The target is a SixA phosphatase family protein from Flavobacterium.

Target sequence: MKINMFVILTIVLFGCSSSDEPKPVKTVIYLIRHAEKADSSANPNLSAAGLQRANNWAIILQDVTFSSFYSTNYNRTLQTIEPTANSNDKEVELYNPANFSLEDVIAAHSGTNVMIVGHSNTIPQLINTYLGSNIYPEMAETEFGNLYKITIVDGVVSHEMTVHN

Starting nanobody, with both chains numbered sequentially: QVQLQESGGGLVQAGGSLRLSCAASGSLSNYSNTGWYRQAPGKEREFVAAIDIIDEINYADSVKGRFTISRDNAKNTVYLQMNSLKPEDTAVYYCAVDSMLVPRVYYWGQGTQVTVSS

Co-folded model of the target and the binder:
């Protein structure tokens, strides 16, 4: 008595679909104001407190791998970005705030992280222009701890601000 | 290279006022700072006032409350309103801009004489 032929060929192809899907493209822009100034000269250096804050930014951001660093051409902004740029072994790119846009930065650095250092008025203005509305006010003269984060995932934009003092 | 033309210097009595002008041959938005410096005889050139591309204004302590810097971008002109002038304000006043470049490069006007008599 031959028990022949219950061939149920169950081909389970469950492992291929998730590994074949493209990963989302994530771009993150980190924006801060320069740290505390030493004096009221034309191009002041950072104060001792400002230098400590610049080093603290590098610690706060130590788990982020940056592709690019942007600063205006002032001692206070350059000295703020330097510890983080040096820890990433990157040079700083200079920008003129009169002709700088987040749209261009995001397009040029898709899929990476970028750090931008600017000023109490220009940083909110860059973000608000990109978002198309007045979300973030100008910083007060004593606000130095604001970290702005703009996240783009497959063209979907989110943003937040956190305070680090 | 940008050309800077100062005007408005002269002789004034102590307590008087002068307005200096600096006309630039190109857009001031191409420079990190636009400002005024002065040099009295036998002294080093010293900072007076500056306005930067982001509209932050800085003054030397010796002129705060007496001098006002302003900028007209449509005319590529920067001004120094000097009030309550003192004999120690006597100097050659220079307009200057600094470059967006590394290393930073300064461009200077020819200077205008301000003389404050007692």
């Amino acid at each position: 008595m031959k028990i022949n032929m219950f061939v149920i060929l169950t081909i389970v192809l469950f492992g291929c679909s998730s590994s074949d899907e493209p990963k989302p493209v994530k771009t993150v822009i980190y924006l801060i104001r320069h740290a505390e100034k030493a004096d009221s000269s034309a191009n002041p250096n950072l104060s001792a407190a400002g230098l400590q804050r610049a080093n603290n930014w590098a610690i706060i951001l130590q788990d982020v791998t940056f592709s690019s660093f942007y600063s205006t051409n002032y001692n206070r902004t350059l000295q703020t970005i330097e510890p983080t740029a040096n820890s990433n072994d990157k040079e700083v790119e200079l920008y003129n705030p009169a002709n700088f846009s987040l749209e261009d930065v995001i397009a040029a650095h898709s899929g990476t992280n970028v750090m931008i250092v600017g000023h109490s008025n220009t940083i909110p203005q860059l973000i608000n222009t990109y978002l198309g509305s007045n979300i973030y006010p100008e910083m007060a003269e004593t606000e130095f701890g604001n970290l702005y984060k703009i996240t783009i995932v497959d063209g979907v934009v989110s943003h937040e601000m956190t305070v680090h003092n | 290279q940008v050309q800077l033309q100062e005007s408005g210097g002269g002789l004034v009595q102590a307590g008087g006022s002068l307005r200096l002008s600096c006309a630039a041959s190109g857009s001031l938005s191409n420079y990190s700072n636009t400002g005024w410096y002065r040099q009295a005889p036998g002294k080093e050139r010293e900072f007076v006032a500056a306005i930067d591309i982001i509209d932050e204004i800085n003054y030397a302590d010796s002129v705060k409350g007496r001098f006002t810097i302003s900028r007209d971008n449509a005319k590529n002109t920067v001004y120094l309103q000097m009030n309550s002038l003192k004999p120690e304000d006597t100097a050659v006043y220079y307009c200057a801009v600094d470059s967006m470049l590394v290393p930073r490069v300064y461009y200077w006007g020819q200077g205008t004489q301000v003389t404050v008599s007692s």

Every structure and binding outcome described here is computed, and none has been measured.

With Asn33Arg in CDR1 and Asn58Arg in CDR2, the binder is expected to bind less tightly. In the starting design, which remains the incumbent, Asn33 grazes the target's Ala42, Asn43 and Tyr74, and Asn58 rests against its Ser40 and Ser41. Long, charged arginines may fit poorly there, although the variant cannot be placed reliably enough to tell.

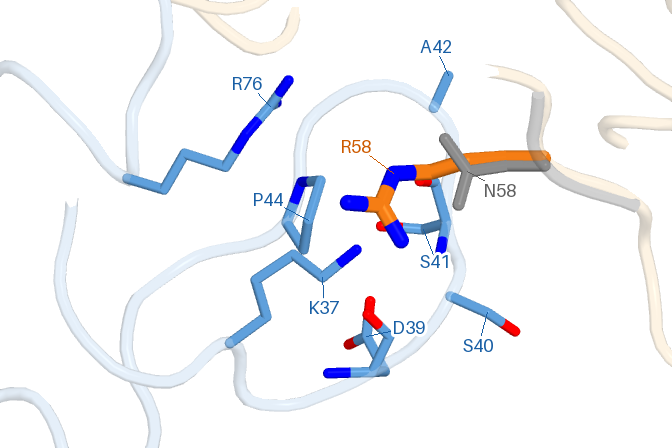
Asn58Arg, overlaid on the earlier pose near the target's Ser40 and Ser41, with the old side chain gray, the new one orange and target residues blue. Here and below, any dashes link polar atoms that lie close in one sampled model; some don't hold up in repeat predictions, and the text doesn't count them.

If the CDR2 replacements Ile53Thr and Ile54Leu are made, predicted binding goes down, and the incumbent stays. Ile53 lies against the target's Tyr74 and Pro97, while Ile54 contacts its His119 and Thr122 and makes a backbone hydrogen bond with its Asn121. Threonine offers less nonpolar surface and leucine branches differently, so either could loosen this packing, but the new pose is uncertain.

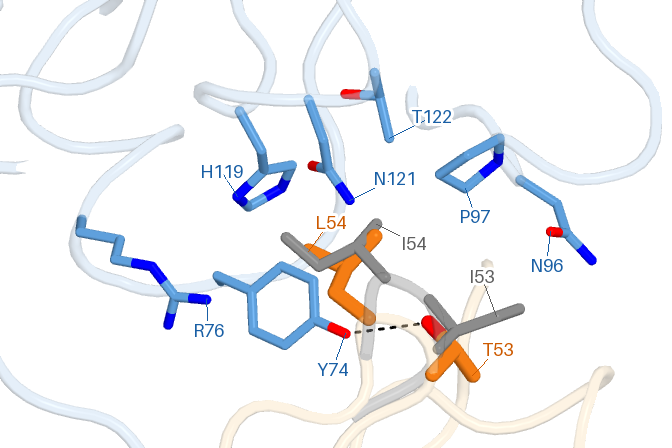
Ile53Thr and Ile54Leu with the target's Tyr74, Pro97, His119 and Thr122.

Following Glu56Tyr in CDR2 and Arg104Ser in CDR3, the binder is predicted to bind much more weakly, and neither is kept. Glu56 forms a salt bridge with the target's Arg76, and Arg104 hydrogen-bonds to the backbone of the target's Asn73. No dependable pose emerges, but tyrosine cannot supply the negative charge, which may account for part of the loss.

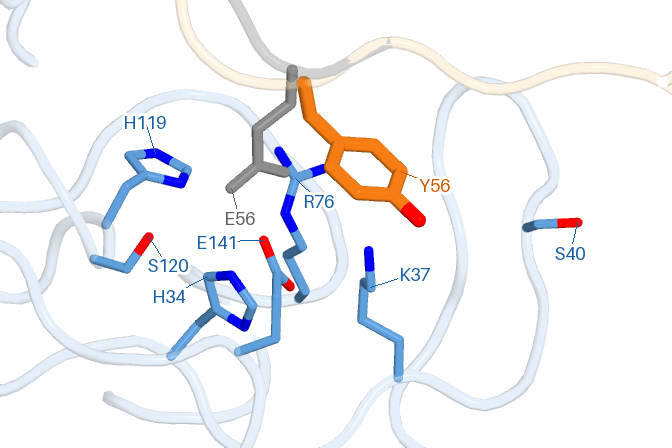
Glu56Tyr, overlaid on the earlier pose near the target's Lys37 and Arg76.

With Ser29Gln in CDR1 and Arg104His, the binder is expected to bind about as tightly, so the incumbent is unchanged. Gln29 preserves the hydrogen bond to the target's Asn96, as a bond made through the backbone can. His104 gives up the bond to the target's Asn73 and only brushes its Asn75, suggesting that the arginine's contact is dispensable.

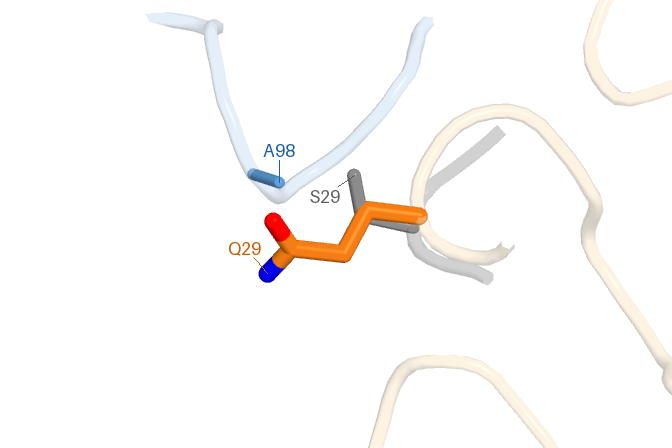
Ser29Gln beside the target's Ala98.

If Ser32Phe in CDR1 is combined with Leu101Val and Arg104Leu in CDR3, predicted binding falls, and all three are dropped. Ser32 sits against the target's Tyr74 and makes a backbone hydrogen bond with it, while Leu101 and Arg104 bond to the target's Asn73. A phenyl ring may not fit where serine does, though the unresolved pose leaves the cause open.

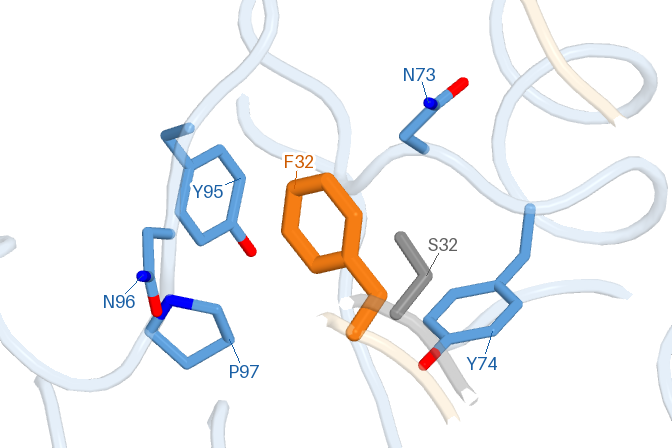
Ser32Phe near the target's Asn73, Tyr74 and Pro97.

Following Ile53Asp and Tyr59Met, both in CDR2, modelled binding is weaker, and the incumbent stands. Tyr59 has only a glancing contact with the target's Ser40, whereas Ile53 covers the rings of its Tyr74 and Pro97. A carboxylate is costly to bury against such surfaces, making aspartate the likelier culprit, although the variant's placement is unclear.

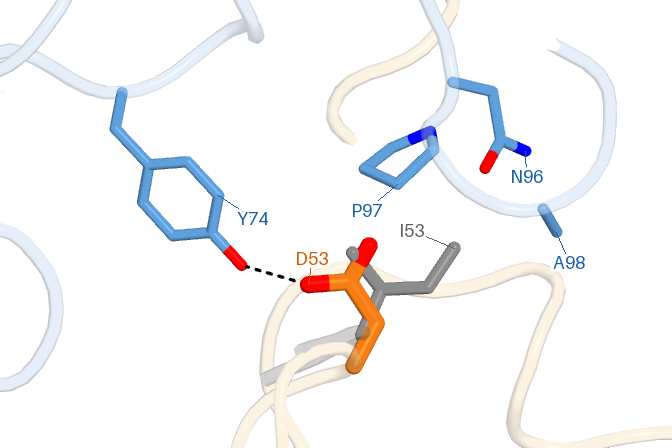
Ile53Asp near the target's Tyr74 and Pro97.

With the CDR2 pair Asp52Phe and Ile53Leu, the binder is expected to bind less tightly, and the pair is discarded. Asp52 both leans on the target's Tyr74 and forms a salt bridge with its Arg76. Phenylalanine removes that charge and adds bulk, while leucine reshapes the neighbouring nonpolar contact. Without a trustworthy pose, these effects cannot be separated.

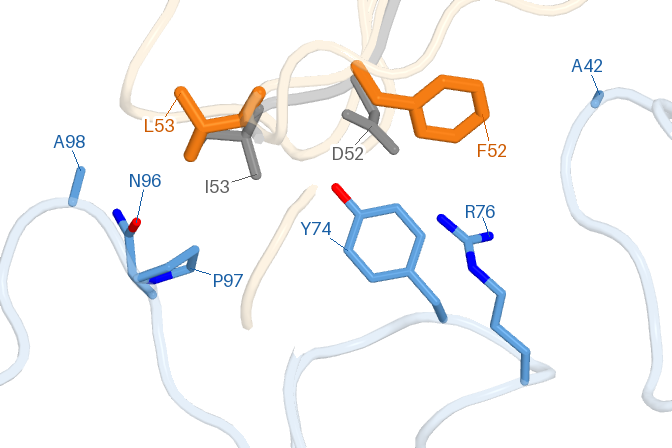
Asp52Phe and Ile53Leu with the target's Tyr74, Arg76 and Pro97.

If Ser32Pro and Asn33Arg are introduced into CDR1, predicted binding goes down, leaving the incumbent in place. Both positions lie beside the target's Tyr74. Proline restricts the backbone and lacks an amide hydrogen, which could disturb the bond made by Ser32, but arginine at 33 also featured in an earlier loss. The model settles on no clear arrangement.

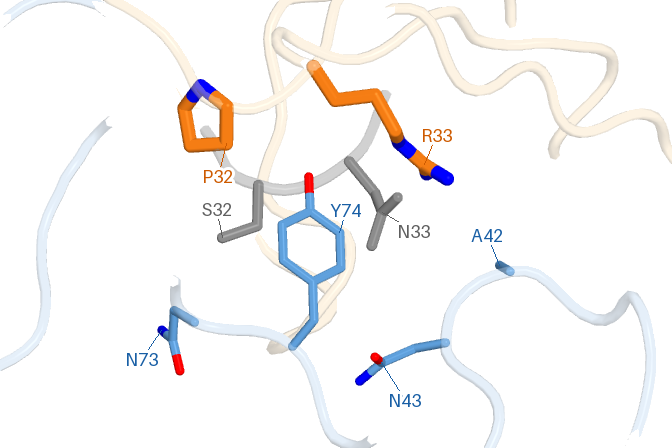
Ser32Pro and Asn33Arg near the target's Ala42, Asn43 and Tyr74.

Following Ala50Met in CDR2 and Val102Trp in CDR3, the binder is predicted to bind more weakly, and neither is retained. Ala50 just reaches the target's Ala42, and Val102 rests on its Leu94. Both replacements add considerable volume, so crowding is plausible, though there is no reliable pose to confirm it.

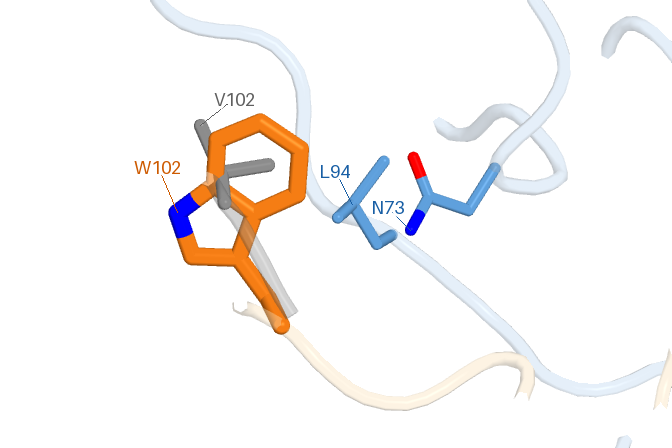
Val102Trp beside the target's Asn73 and Leu94.

With Ile53Phe and Asn58Tyr, the binder is expected to bind less tightly, and the starting design remains the incumbent. The variant's position on the target is doubtful. Its rings may be too large for the spaces that Ile53 fills beside the target's Tyr74 and Pro97 and that Asn58 fills beside its Ser40 and Ser41.

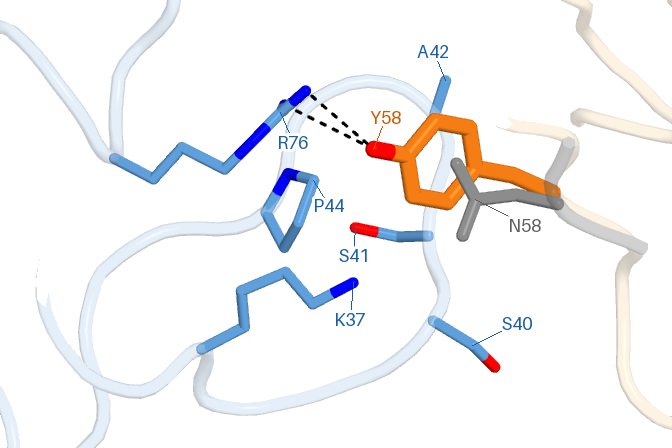
Asn58Tyr near the target's Ser40, Ser41 and Ala42.

If Ile54Glu is made together with Pro103Val in CDR3, predicted binding rises sharply, and this variant becomes the incumbent. Where isoleucine offered packing and a backbone bond, Glu54 forms salt bridges with the target's Arg33 and Arg76 and hydrogen bonds with its His34, His119 and Ser120, while still lying against His119. This cluster of positive charges and hydrogen-bond donors is a natural setting for a carboxylate. Val103 lightly touches the target's Asn73, Leu78 and Leu94, where proline had no lasting contact.

The surrounding interface also shifts. The binder's Asn30 bonds to the target's Asn96 in place of Ser29, its Asn33 bonds to the backbone of Ala42, and its Ile53 reaches His119. Meanwhile, the binder's Glu56 loses its salt bridge to Arg76, and its Phe47 leaves Ser41. The contacts point to Glu54 as the main contributor, but the two replacements are not tested apart.

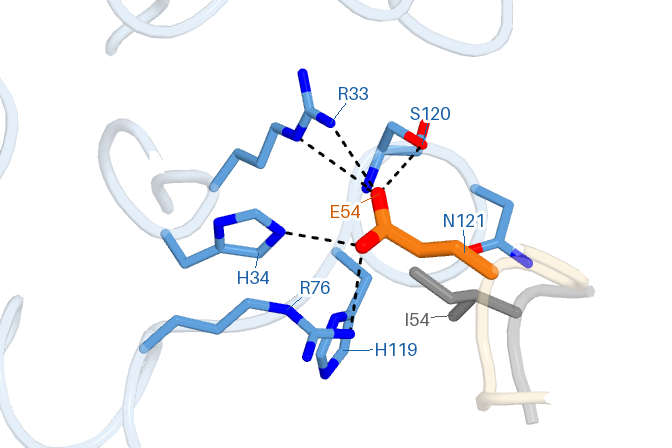
Ile54Glu among the target's Arg33, His34, Arg76, His119 and Ser120, with the old binder overlaid on the new pose.

Following Ser32Ala, Asp52Asn and Val103Pro, modelled binding is far weaker than the incumbent's, and all are rejected. Alanine removes a hydroxyl beside the target's Tyr74, and proline undoes a light contact near its Leu94. Asparagine keeps the size of Asp52 but cannot form its salt bridge with the target's Arg76. The pose is unresolved, yet the result hints that charge matters at 52 even with Glu54 present.

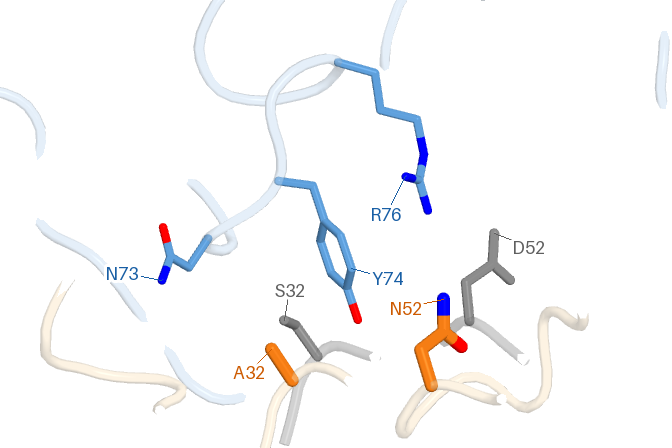
Ser32Ala and Asp52Asn near the target's Asn73, Tyr74 and Arg76.

With Asn58Ser, Val102Thr and Val103Glu, the binder is expected to bind more tightly, and all three pass into a new incumbent. Ser58 keeps contact with the target's Ser41 but no longer with its Ser40. Thr102 retains the backbone hydrogen bond to the target's Asn73 that Val102 makes in the preceding incumbent, and Glu103 has no persistent partner. The binder's Leu101 exchanges the target's Leu94 for Asn96, and its Asn33 loses the bond to Ala42. These contacts do not readily explain the gain, although compact side chains at 58 and 102 would fit with the earlier losses for bulky ones.

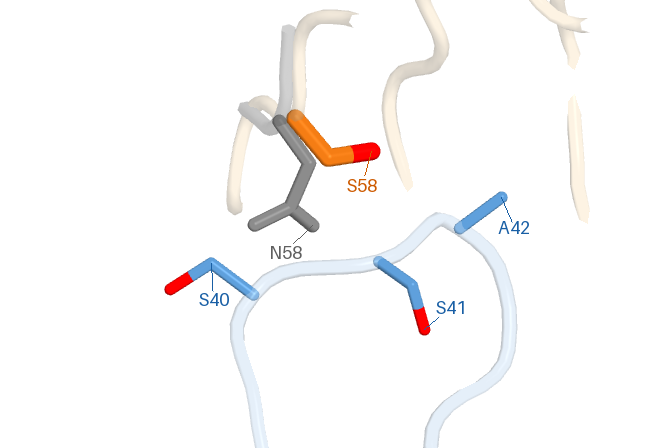
Asn58Ser beside the target's Ser40, Ser41 and Ala42.

If Asn33Leu, Ile53Leu and Glu54Ile are made, predicted binding drops steeply, and the incumbent is retained. Asn33 is only loosely engaged at this point, but Ile53 spans the target's Tyr74, Pro97, His119 and Thr122. Isoleucine at 54 can reproduce neither glutamate's salt bridges nor its side-chain hydrogen bonds. That is probably the largest cost, though no convincing pose is obtained.

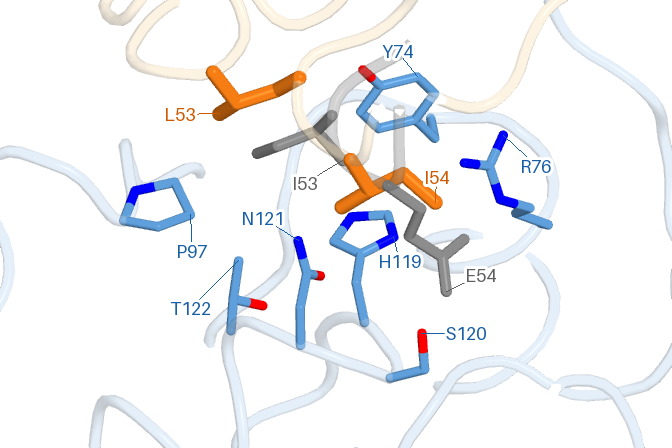
Ile53Leu and Glu54Ile, overlaid on the earlier pose near the target's Tyr74, Arg76, His119 and Ser120.

Following Ile53Tyr, Glu54Asn and Arg104Asn, the binder is predicted to bind much more weakly, and none is carried forward. Asn54 can hydrogen-bond, but it is shorter than glutamate and neutral, so it probably serves the target's Arg33 and Arg76 poorly. Tyr53 adds bulk beside the target's Tyr74, and position 104 gives up an arginine that now bonds to the target's Asn75. The placement is too uncertain to divide the loss among them.

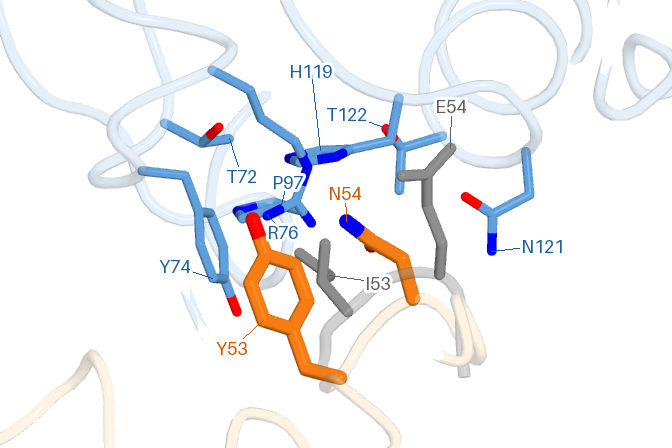
Ile53Tyr and Glu54Asn near the target's Tyr74, Arg76 and His119.

With Asn30Asp in CDR1 and Asp52Val, the binder is expected to bind far less tightly, so the incumbent holds. Aspartate at 30 lacks the donor group that asparagine can offer the target's Asn96. Valine, like phenylalanine and asparagine before it, removes the charge that pairs position 52 with the target's Arg76. This recurring loss suggests a need for an acid there, although the pose is again undetermined.

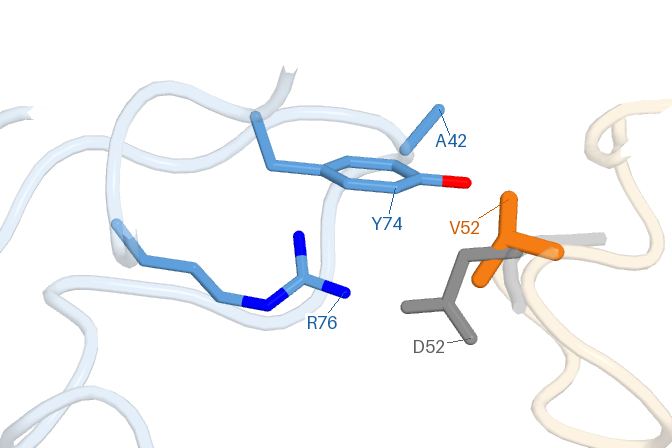
Asp52Val near the target's Ala42, Tyr74 and Arg76.

If Glu103Val and Arg104Asn are made in CDR3, predicted binding goes up, and the variant becomes the incumbent. Val103 brushes the target's Asn73 and Leu94, a partly nonpolar patch that plausibly suits it better than a charge. The binder's Leu101 returns to the target's Leu94, and its Asn33 regains the bond to the backbone of Ala42. Asn104 gives up the bond to the target's Asn75 and finds no stable partner. Its presence in an improved design suggests that the earlier loss involving Arg104Asn arose mainly at positions 53 and 54.

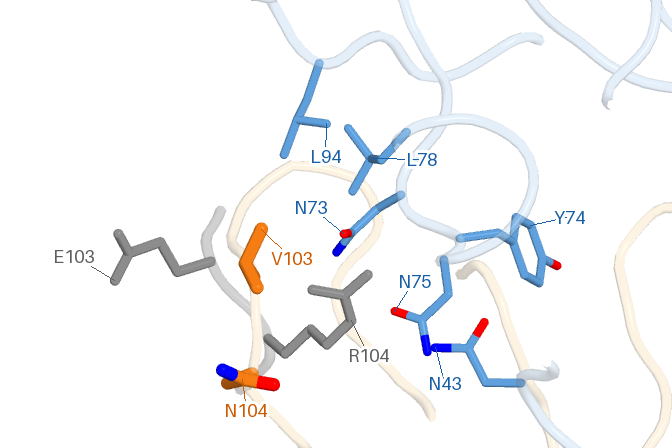
Glu103Val and Arg104Asn near the target's Asn73, Asn75 and Leu94.

This incumbent is the best design overall, with a confidently modelled interface and far stronger predicted binding than the start. It carries Ile54Glu, Asn58Ser, Val102Thr, Pro103Val and Arg104Asn.

Final sequence: QVQLQESGGGLVQAGGSLRLSCAASGSLSNYSNTGWYRQAPGKEREFVAAIDIEDEISYADSVKGRFTISRDNAKNTVYLQMNSLKPEDTAVYYCAVDSMLTVNVYYWGQGTQVTVSS

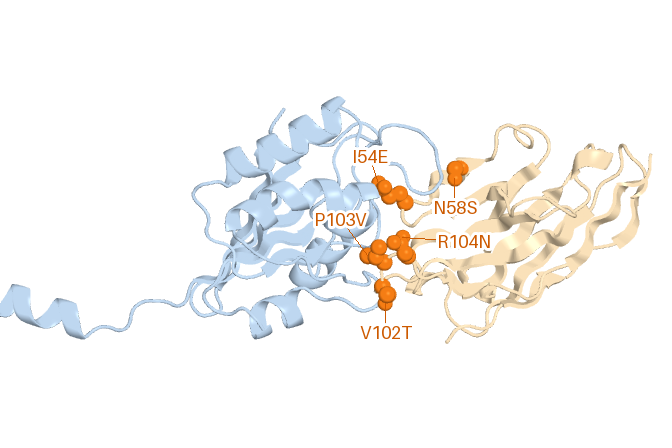
The final complex, with the target pale blue, the binder pale orange and side chains that differ from the start as orange spheres.

Because every step combines replacements, the preferences of individual positions are inferred. The predictions chiefly favor an acidic CDR2, with Glu54 reaching the target's Arg33, His34, Arg76, His119 and Ser120, and Asp52 also pairing with Arg76. Between them, Ile53 provides a branched nonpolar surface for the target's Tyr74, Pro97, His119 and Thr122, and every variant that replaces it fares worse. The case for the binder's Glu56 is less clear, since it ends up paired with the target's Lys37 but close to the like charge of its Glu141.

Around this core, the predictions favor small polar residues in CDR1: Asn30 for the target's Asn96 and Asn99, Ser32 for its Tyr74, and Asn33 for the backbone of its Ala42. In CDR3, nonpolar Met100 and Leu101 cover the target's stretch from Leu94 to Pro97, with Val103 at the edge, while Ser99 and Thr102 make backbone hydrogen bonds with its Asn73. The binder's positions 29 and 104 appear more tolerant. The changes to avoid, on this computed evidence, are removing the charge at 52 or 54, altering Ile53 or Ser32, and adding bulk at 33, 50, 58 or 102.